Mutations in a nanobody modelled against AP-1 complex subunit sigma-1A

The starting design was a 121-residue nanobody (VHH) set against helices and neighbouring loops of AP-1 complex subunit sigma-1A, isoform 2. All structures and binding outcomes here came from computation, not experiment.

Target sequence: MMRFMLLFSRQGKLRLQKWYLATSDKERKKMVRELMQVVLARKPKMCSFLEWRDLKVVYKRYASLYFCCAIEGQDNELITLELIHRYVELLDKYFGSVCELDIIFNFEKAYFILDEFLMGGDVQDTSTFPFSH

Starting binder sequence: QVQLVESGGGLVQAGGSLRLSCTASGYTVSDDPMAWYRQAPGKERELVAAILSNGETDYADSVKGRFTISRDNTKNTVSLQMDSLKPEDTAVYYCNALIFPDDRVRAKRFWGQGTQVTVSS

Computed backbone of the complex, before any changes:
């Protein structure tokens, strides 16, 4: 299951946060600060996914914004990458561009689009072969 | 009904190349996201390469510059070109495809049976 999604600027300013597991405000602030530091320290050629704490983190940068999702160890990175891509396309469709100012001035609509699109972030597996573990 | 079949695995010496193919049957997959995962003995399955619905690609750092994912929608096939192979690339490679019903976030995931790649030193 997706644990949370963050949008933050290259300068480390949080612009949107969505939490799917109950988490105290104190812990949220700590996790956001730590994860932004890790992601922003990565070089541009590094891959879009990493391990952090007991989670997998999938992120993409579009212009000055980082789209960052934390998922559990059994979750699929491919679907998370595709979800980020589709959310960016929806923001672009509704705002005409995907930039930090659009999120700032349209934050309620950005949250509404996210909620309608993600619907809790559940994933179904219909493989004909089981995973090997 | 939907099946993914991997092919192209085998034994190769270090520095060699292999091309894996994944063909979908029972379904025509155009612009659906697809990926290659791999699993070495005693390790968890890991993402190696992905191609998104918009054609954008992404790679694990350990294979970037050596592996290339590509899609041929006319053959309903995704491929992984693996160059400069290393013993550390030895694993079972699995094809993964996502189908999104009605543009919802809930996707059906399909996996192939896997194909063995063994890189000898």
């Amino acid at each position: 299951m997706m644990r949370f999604m963050l949008l933050f600027s290259r300068q480390g300013k949080l612009r949107l946060q969505k939490w799917y597991l109950a988490t105290s405000d104190k812990e949220r602030k700590k996790m956001v600060r730590e994860l932004m530091q890790v992601v922003l320290a990565r070089k541009p050629k590094m891959c879009s996914f990493l391990e952090w704490r007991d989670l997998k983190v999938v992120y993409k940068r579009y212009a000055s914004l980082y789209f960052c999702c934390a998922i559990e160890g059994q979750d699929n990175e491919l679907i998370t990458l595709e979800l980020i891509h589709r959310y960016v396309e929806l923001l672009d469709k509704y705002f005409g561009s995907v930039c930090e100012l659009d999120i700032i001035f349209n934050f309620e609509k950005a949250y509404f689009i996210l909620d309608e699109f993600l619907m809790g972030g559940d994933v179904q597996d219909t493989s004909t072969f089981p995973f090997s573990h | 009904q939907v099946q993914l079949v991997e092919s192209g695995g085998g034994l190769v010496q270090a520095g060699g190349s292999l091309r894996l193919s994944c063909t979908a049957s029972g379904y025509t997959v155009s612009d659906d996201p697809m990926a290659w995962y791999r699993q070495a003995p005693g390790k968890e399955r890991e993402l190696v390469a992905a191609i998104l619905s918009n054609g954008e690609t992404d790679y694990a750092d350990s294979v970037k510059g050596r592996f290339t994912i590509s899609r041929d929608n006319t053959k309903n096939t995704v491929s992984l070109q693996m160059d400069s192979l290393k013993p550390e690339d030895t694993a079972v490679y699995y094809c993964n495809a996502l189908i999104f019903p009605d543009d919802r976030v809930r996707a059906k995931r399909f996996w192939g049976q896997g194909t063995q790649v063994t890189v000898s030193s």

Numbering is sequential along each chain, not by an antibody scheme. The binder's Pro33, Ala35 and Leu98 gathered around target Leu78, while Tyr37 hydrogen-bonded to target Asn76 and Glu77. CDR2 reached target Lys60, Glu82 and His85, and CDR3 ran along target residues 122 to 126. Every mutation below was in the binder, and each design was compared with its parent, the best design up to that point.

The first design combined R104L and R106L in CDR3. Arg104 had no stable contact, whereas Arg106 formed a salt bridge with target Asp122. The pair sharply decreased predicted affinity, and no reliable pose emerged. Losing the salt bridge may have contributed, but the mutations were not separated.

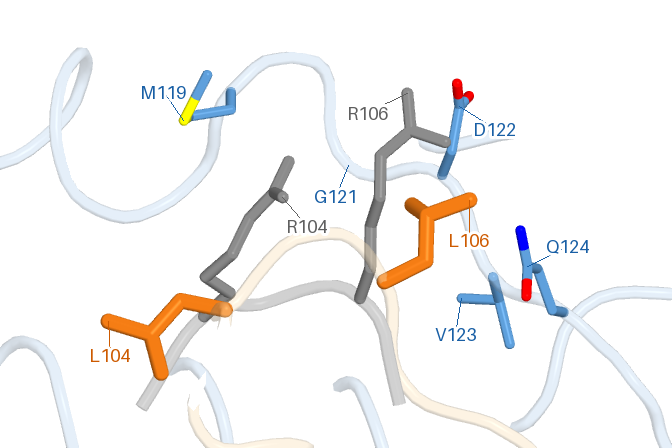
R104L and R106L overlaid on the parent's pose near target Asp122 and Gln124, with old side chains gray, new ones orange and target residues blue. Each close-up shows one of several predicted models, with close polar atoms joined by dashes; some don't hold up in repeat predictions, and the text doesn't count them.

K108T replaced a CDR3 lysine that only grazed target Gln124 and Thr126. The computed binding call was a large loss. The variant could not be placed with confidence, and the lysine's marginal contacts did not explain why.

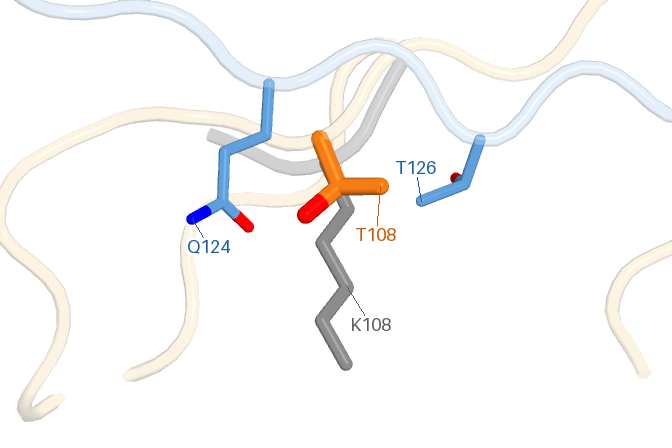
K108T overlaid on the parent's pose beside target Gln124 and Thr126.

K108T was next paired with D103G, which replaced a CDR3 aspartate lacking stable target contacts. This variant improved predicted binding and became the parent. Neither new residue held a contact. Since K108T alone had fared badly, Gly103 evidently made the difference in this background, perhaps by letting the loop bend more freely.

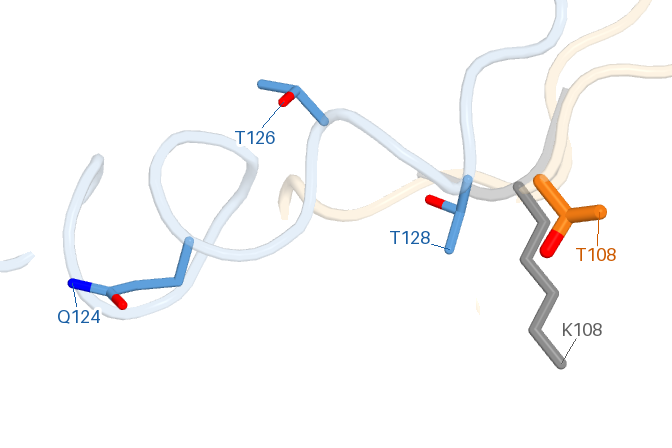
K108T with target Gln124, Thr126 and Thr128.

R109S shortened a CDR3 residue that, in this parent, lay against target Asn76. Calculations indicated that it favored complex formation, and it was carried forward. Ser109 rested on target Asp125, and binder Trp111 gained packing on target Phe129. A smaller side chain may have let this target loop settle closer.

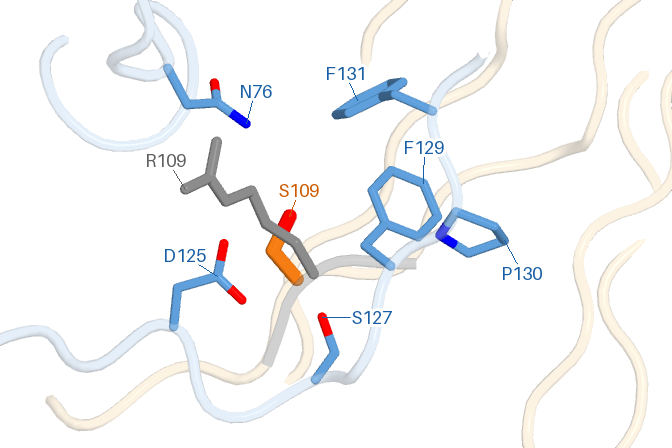
R109S among target Asn76, Asp125, Ser127 and Phe129.

S53D and R106K followed. Ser53 in CDR2 hydrogen-bonded to target Glu82 and His85, while Arg106 now only brushed target Asp122. Adding the pair was expected to make binding much weaker. Asp53 kept a bond to His85 and paired with target Arg86, but brought its negative charge close to Glu82, and Lys106 packed on Asp122. Binder Leu52 lost its packing on target Leu81, and Asn54 its bond to His85. Charge repulsion was a plausible, though not isolated, cause.

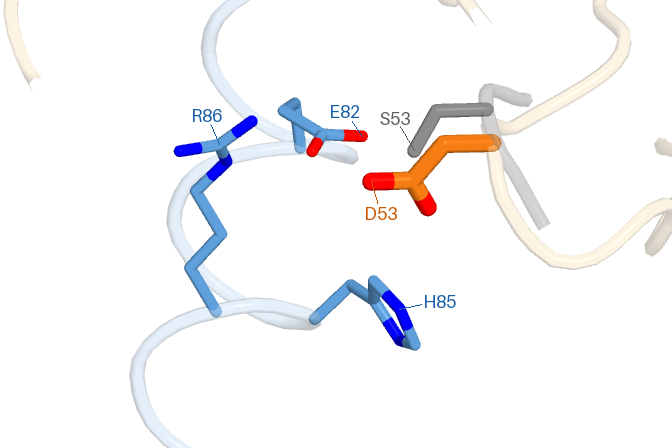
S53D with target Glu82, His85 and Arg86.

F110N changed a CDR3 phenylalanine with no lasting target contact. It did not appreciably alter predicted affinity and was not kept. Asn110 was equally unengaged, suggesting that the ring was dispensable to the interface.

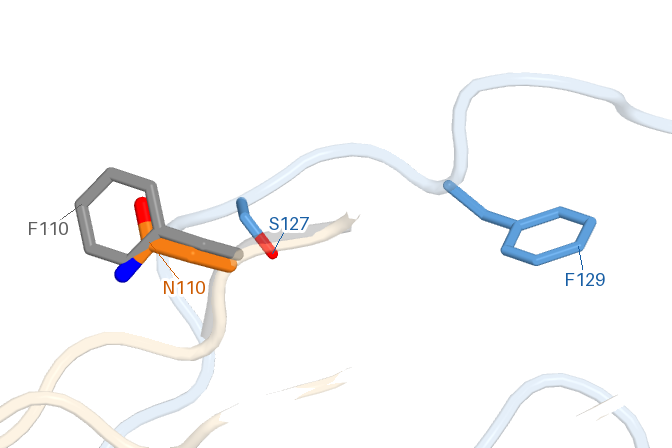
F110N near target Ser127 and Phe129.

S53N and Y59R altered the serine bonded to target Glu82 and His85 and a CDR2 tyrosine that skimmed target Cys47 and Phe49. The computed call was a loss. Arg59 remained peripheral, and Asn53 bonded to Glu82 but not His85. As with Asp53, the neighbouring Leu52 packing and Asn54 bond disappeared, hinting that a larger residue here displaced the turn whatever its charge.

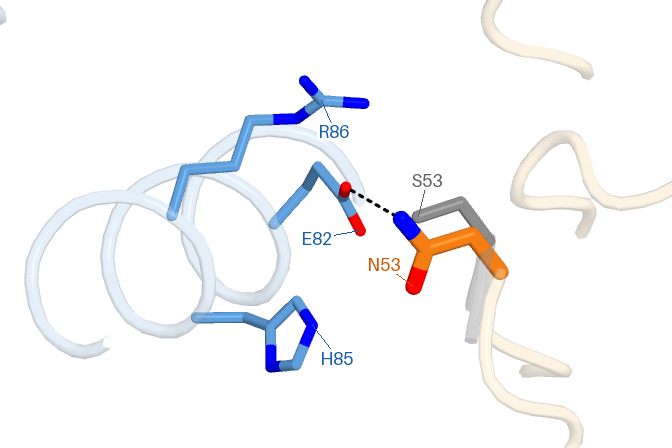
S53N with target Glu82, His85 and Arg86.

A107T and S109T enlarged CDR3 residues resting on target Val123 and Asp125, respectively. Relative to the parent, the variant did essentially nothing to predicted binding. Thr107 made only glancing contacts, while Thr109 packed on target Ile79, so one contact may simply have been traded for another.

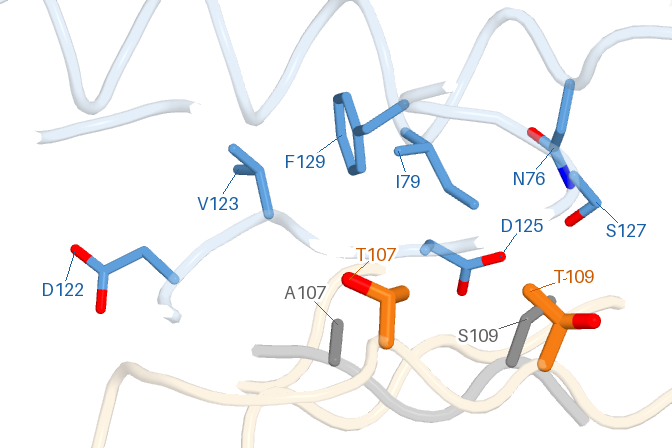
A107T and S109T near target Ile79, Val123 and Asp125.

L52I and L98V reshaped two hydrophobic contacts, Leu52 of CDR2 on target Leu81 and Leu98 of CDR3 on target Leu78 and Ile79. Calculations indicated that the pair favored complex formation, and both were retained. Ile52 touched target His85 as well as Leu81, and Val98 kept its partners. Binder Phe100, Val105 and Ala107 gained packing on target Leu83, Leu118 and Ile79, respectively. The beta-branched side chains may have seated the binder more snugly on the helix, though neither was tested alone.

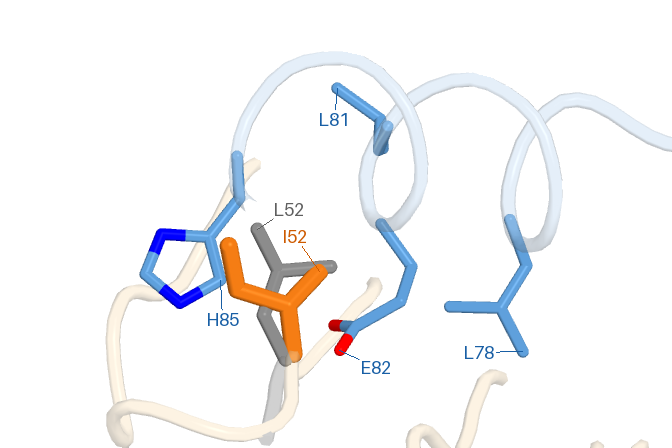
L52I beside target Leu78, Leu81, Glu82 and His85.

I52L reversed the mutation lying against target Leu81 and His85, while S109D replaced a serine now only loosely touching target Asn76 and residues 125 to 127. Binding was expected to be no different, and the parent stood. Asp109 hydrogen-bonded to target Asn76 and Ser127, but binder residues 52 and 53 lost their hold on His85, and Ala107 lost its backbone bond to target Gln124. Gains and losses may have cancelled.

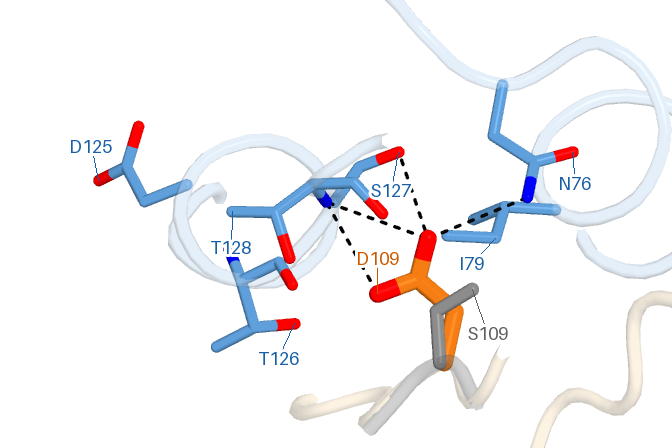
S109D near target Asn76, Ile79 and Ser127.

M34T changed a CDR1 residue at the fringe of target Leu78. It left predicted affinity about the same and was not adopted. Thr34 was just as marginal, and a bond from binder Arg104 to the backbone of target Glu116 vanished at little apparent cost.

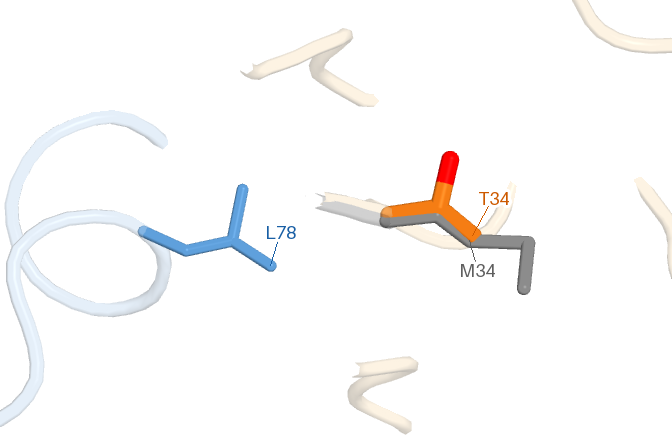
M34T with target Leu78.

I51V trimmed a CDR2 residue that scarcely reached target Leu78. The computed call was no change. Val51 made the same faint contact, consistent with a side chain directed mainly into the nanobody itself.

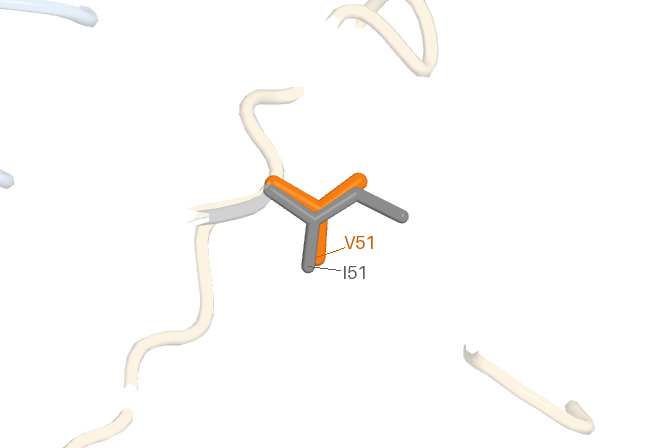
I51V, with no target residue near enough to be drawn.

I51F enlarged that same residue, and F100Y added a hydroxyl to the CDR3 ring lying on target Glu82, Leu83 and Arg86. The variant reduced predicted binding. Phe51 remained marginal, Tyr100 lost Leu83, and binder Asp58 lost its salt bridge to target Lys60. The hydroxyl may have suited the leucine poorly, or the bulk at position 51 may have shifted CDR2.

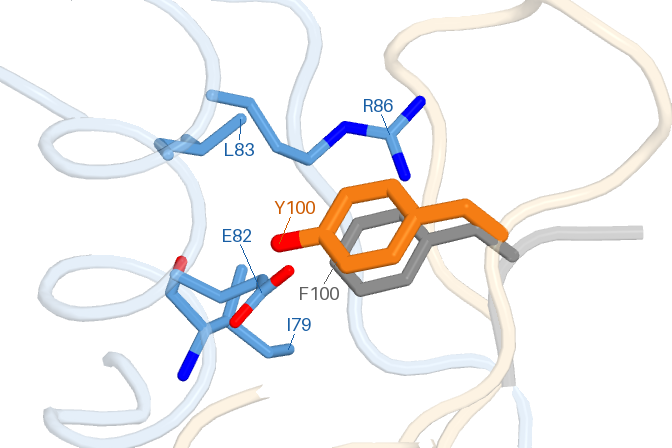
F100Y with target Ile79, Glu82, Leu83 and Arg86.

D102R reversed the charge of a CDR3 residue with no persistent target contact. Calculations indicated that it was neutral toward complex formation. Arg102 also found no partner, which probably explained the indifference, although binder Val105 and Ala107 lost some packing.

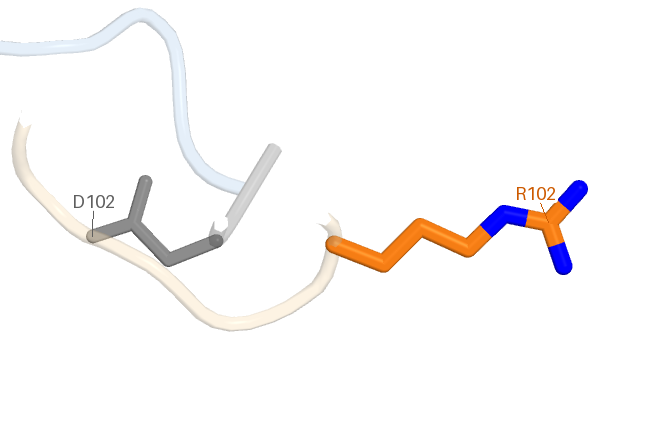
D102R, with no target residue within drawing range.

N96Y and R106Y replaced CDR3 residues hydrogen-bonded to target Asn76 and Gln124, respectively. Together they were expected to make binding much weaker. Tyr96 kept the Asn76 bond and packed on target Leu78, while Tyr106 exchanged its bond for packing on target Gly121 and Asp122. The salt bridge from binder Asp58 to target Lys60 broke, and contacts from binder Arg104 and Ala107 were lost. The rings may have been too bulky for the existing fit.

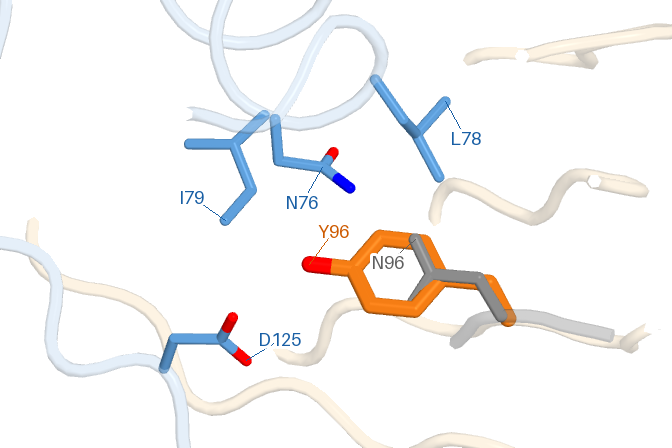
N96Y with target Asn76, Leu78, Ile79 and Asp125.

A50V and Y59R changed CDR2 residues in slight contact with the target, Ala50 at Leu78 and Leu81, and Tyr59 at Cys47 and Phe49. Predicted affinity was essentially unaltered. Val50 packed on Leu78 and binder Thr108 bonded to target Thr126, perhaps offsetting the loss of Asp58's salt bridge. Arg59 stayed peripheral, and its tolerance here pointed to S53N as the likelier cause of the earlier loss.

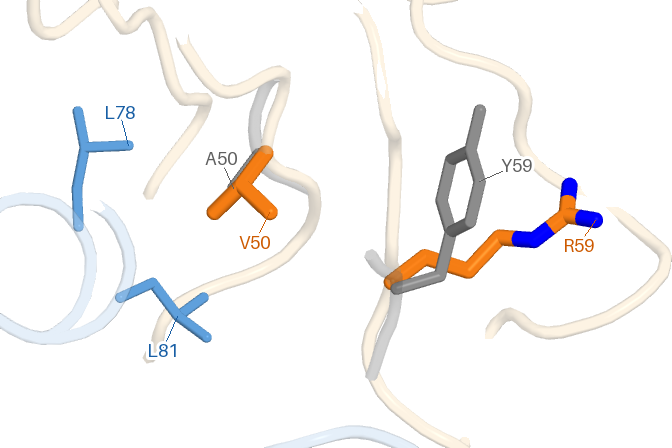
A50V and Y59R, with target Leu78 and Leu81.

D58W replaced the CDR2 aspartate that hydrogen-bonded to target Ser48 and paired with target Lys60. The computed call was a large loss. Trp58 gave up these interactions and packed on target Phe49, which binder Ala60 ceased to touch. Other designs had lost the salt bridge at lesser cost, so the missing Ser48 bonds and added bulk probably mattered too.

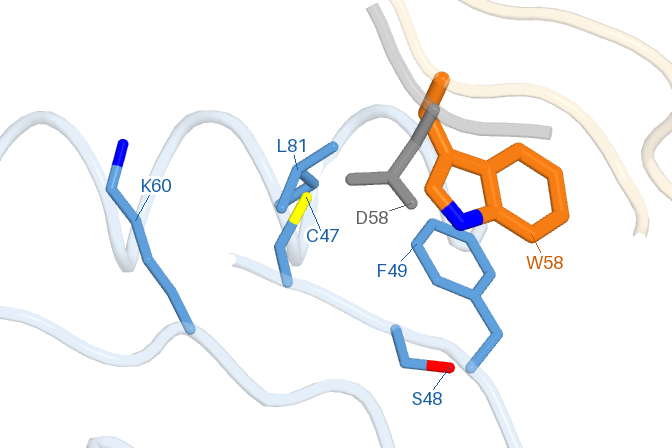
D58W among target Ser48, Phe49 and Lys60.

The best design overall carried L52I, L98V, D103G, K108T and R109S. It had a confidently modelled interface and was predicted to bind far better than the starting design.

Final binder sequence: QVQLVESGGGLVQAGGSLRLSCTASGYTVSDDPMAWYRQAPGKERELVAAIISNGETDYADSVKGRFTISRDNTKNTVSLQMDSLKPEDTAVYYCNAVIFPDGRVRATSFWGQGTQVTVSS

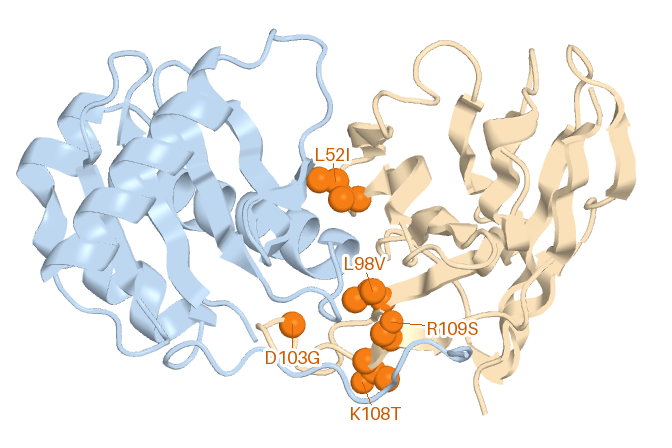
The final complex, with the target pale blue, the binder pale orange and side chains differing from the start as orange spheres.

The predictions favored a binder that covered target Leu78, Ile79, Leu81 and Leu83 with well-fitted hydrophobic side chains, here Pro33, Ala35, Ile52, Val98, Phe100 and Val105. Polar contacts flanked this patch. Binder Asp58 matched target Ser48 and Lys60, and the small, uncharged Ser53 suited target Glu82 and His85. Binder Tyr37 and Asp61, never varied, bonded to target Asn76 and Arg42, respectively. In CDR3, the predictions favored serine over arginine at 109 and supported Thr108 only alongside Gly103.

They argued against tryptophan at binder position 58 and, less directly, against larger or acidic residues at 53 and new aromatic bulk at 51 or 96. Every design replacing Arg106 was predicted to bind far worse, although each carried a second mutation. The substitutions at 34, 102 and 110, away from the main contacts, offered no predicted benefit.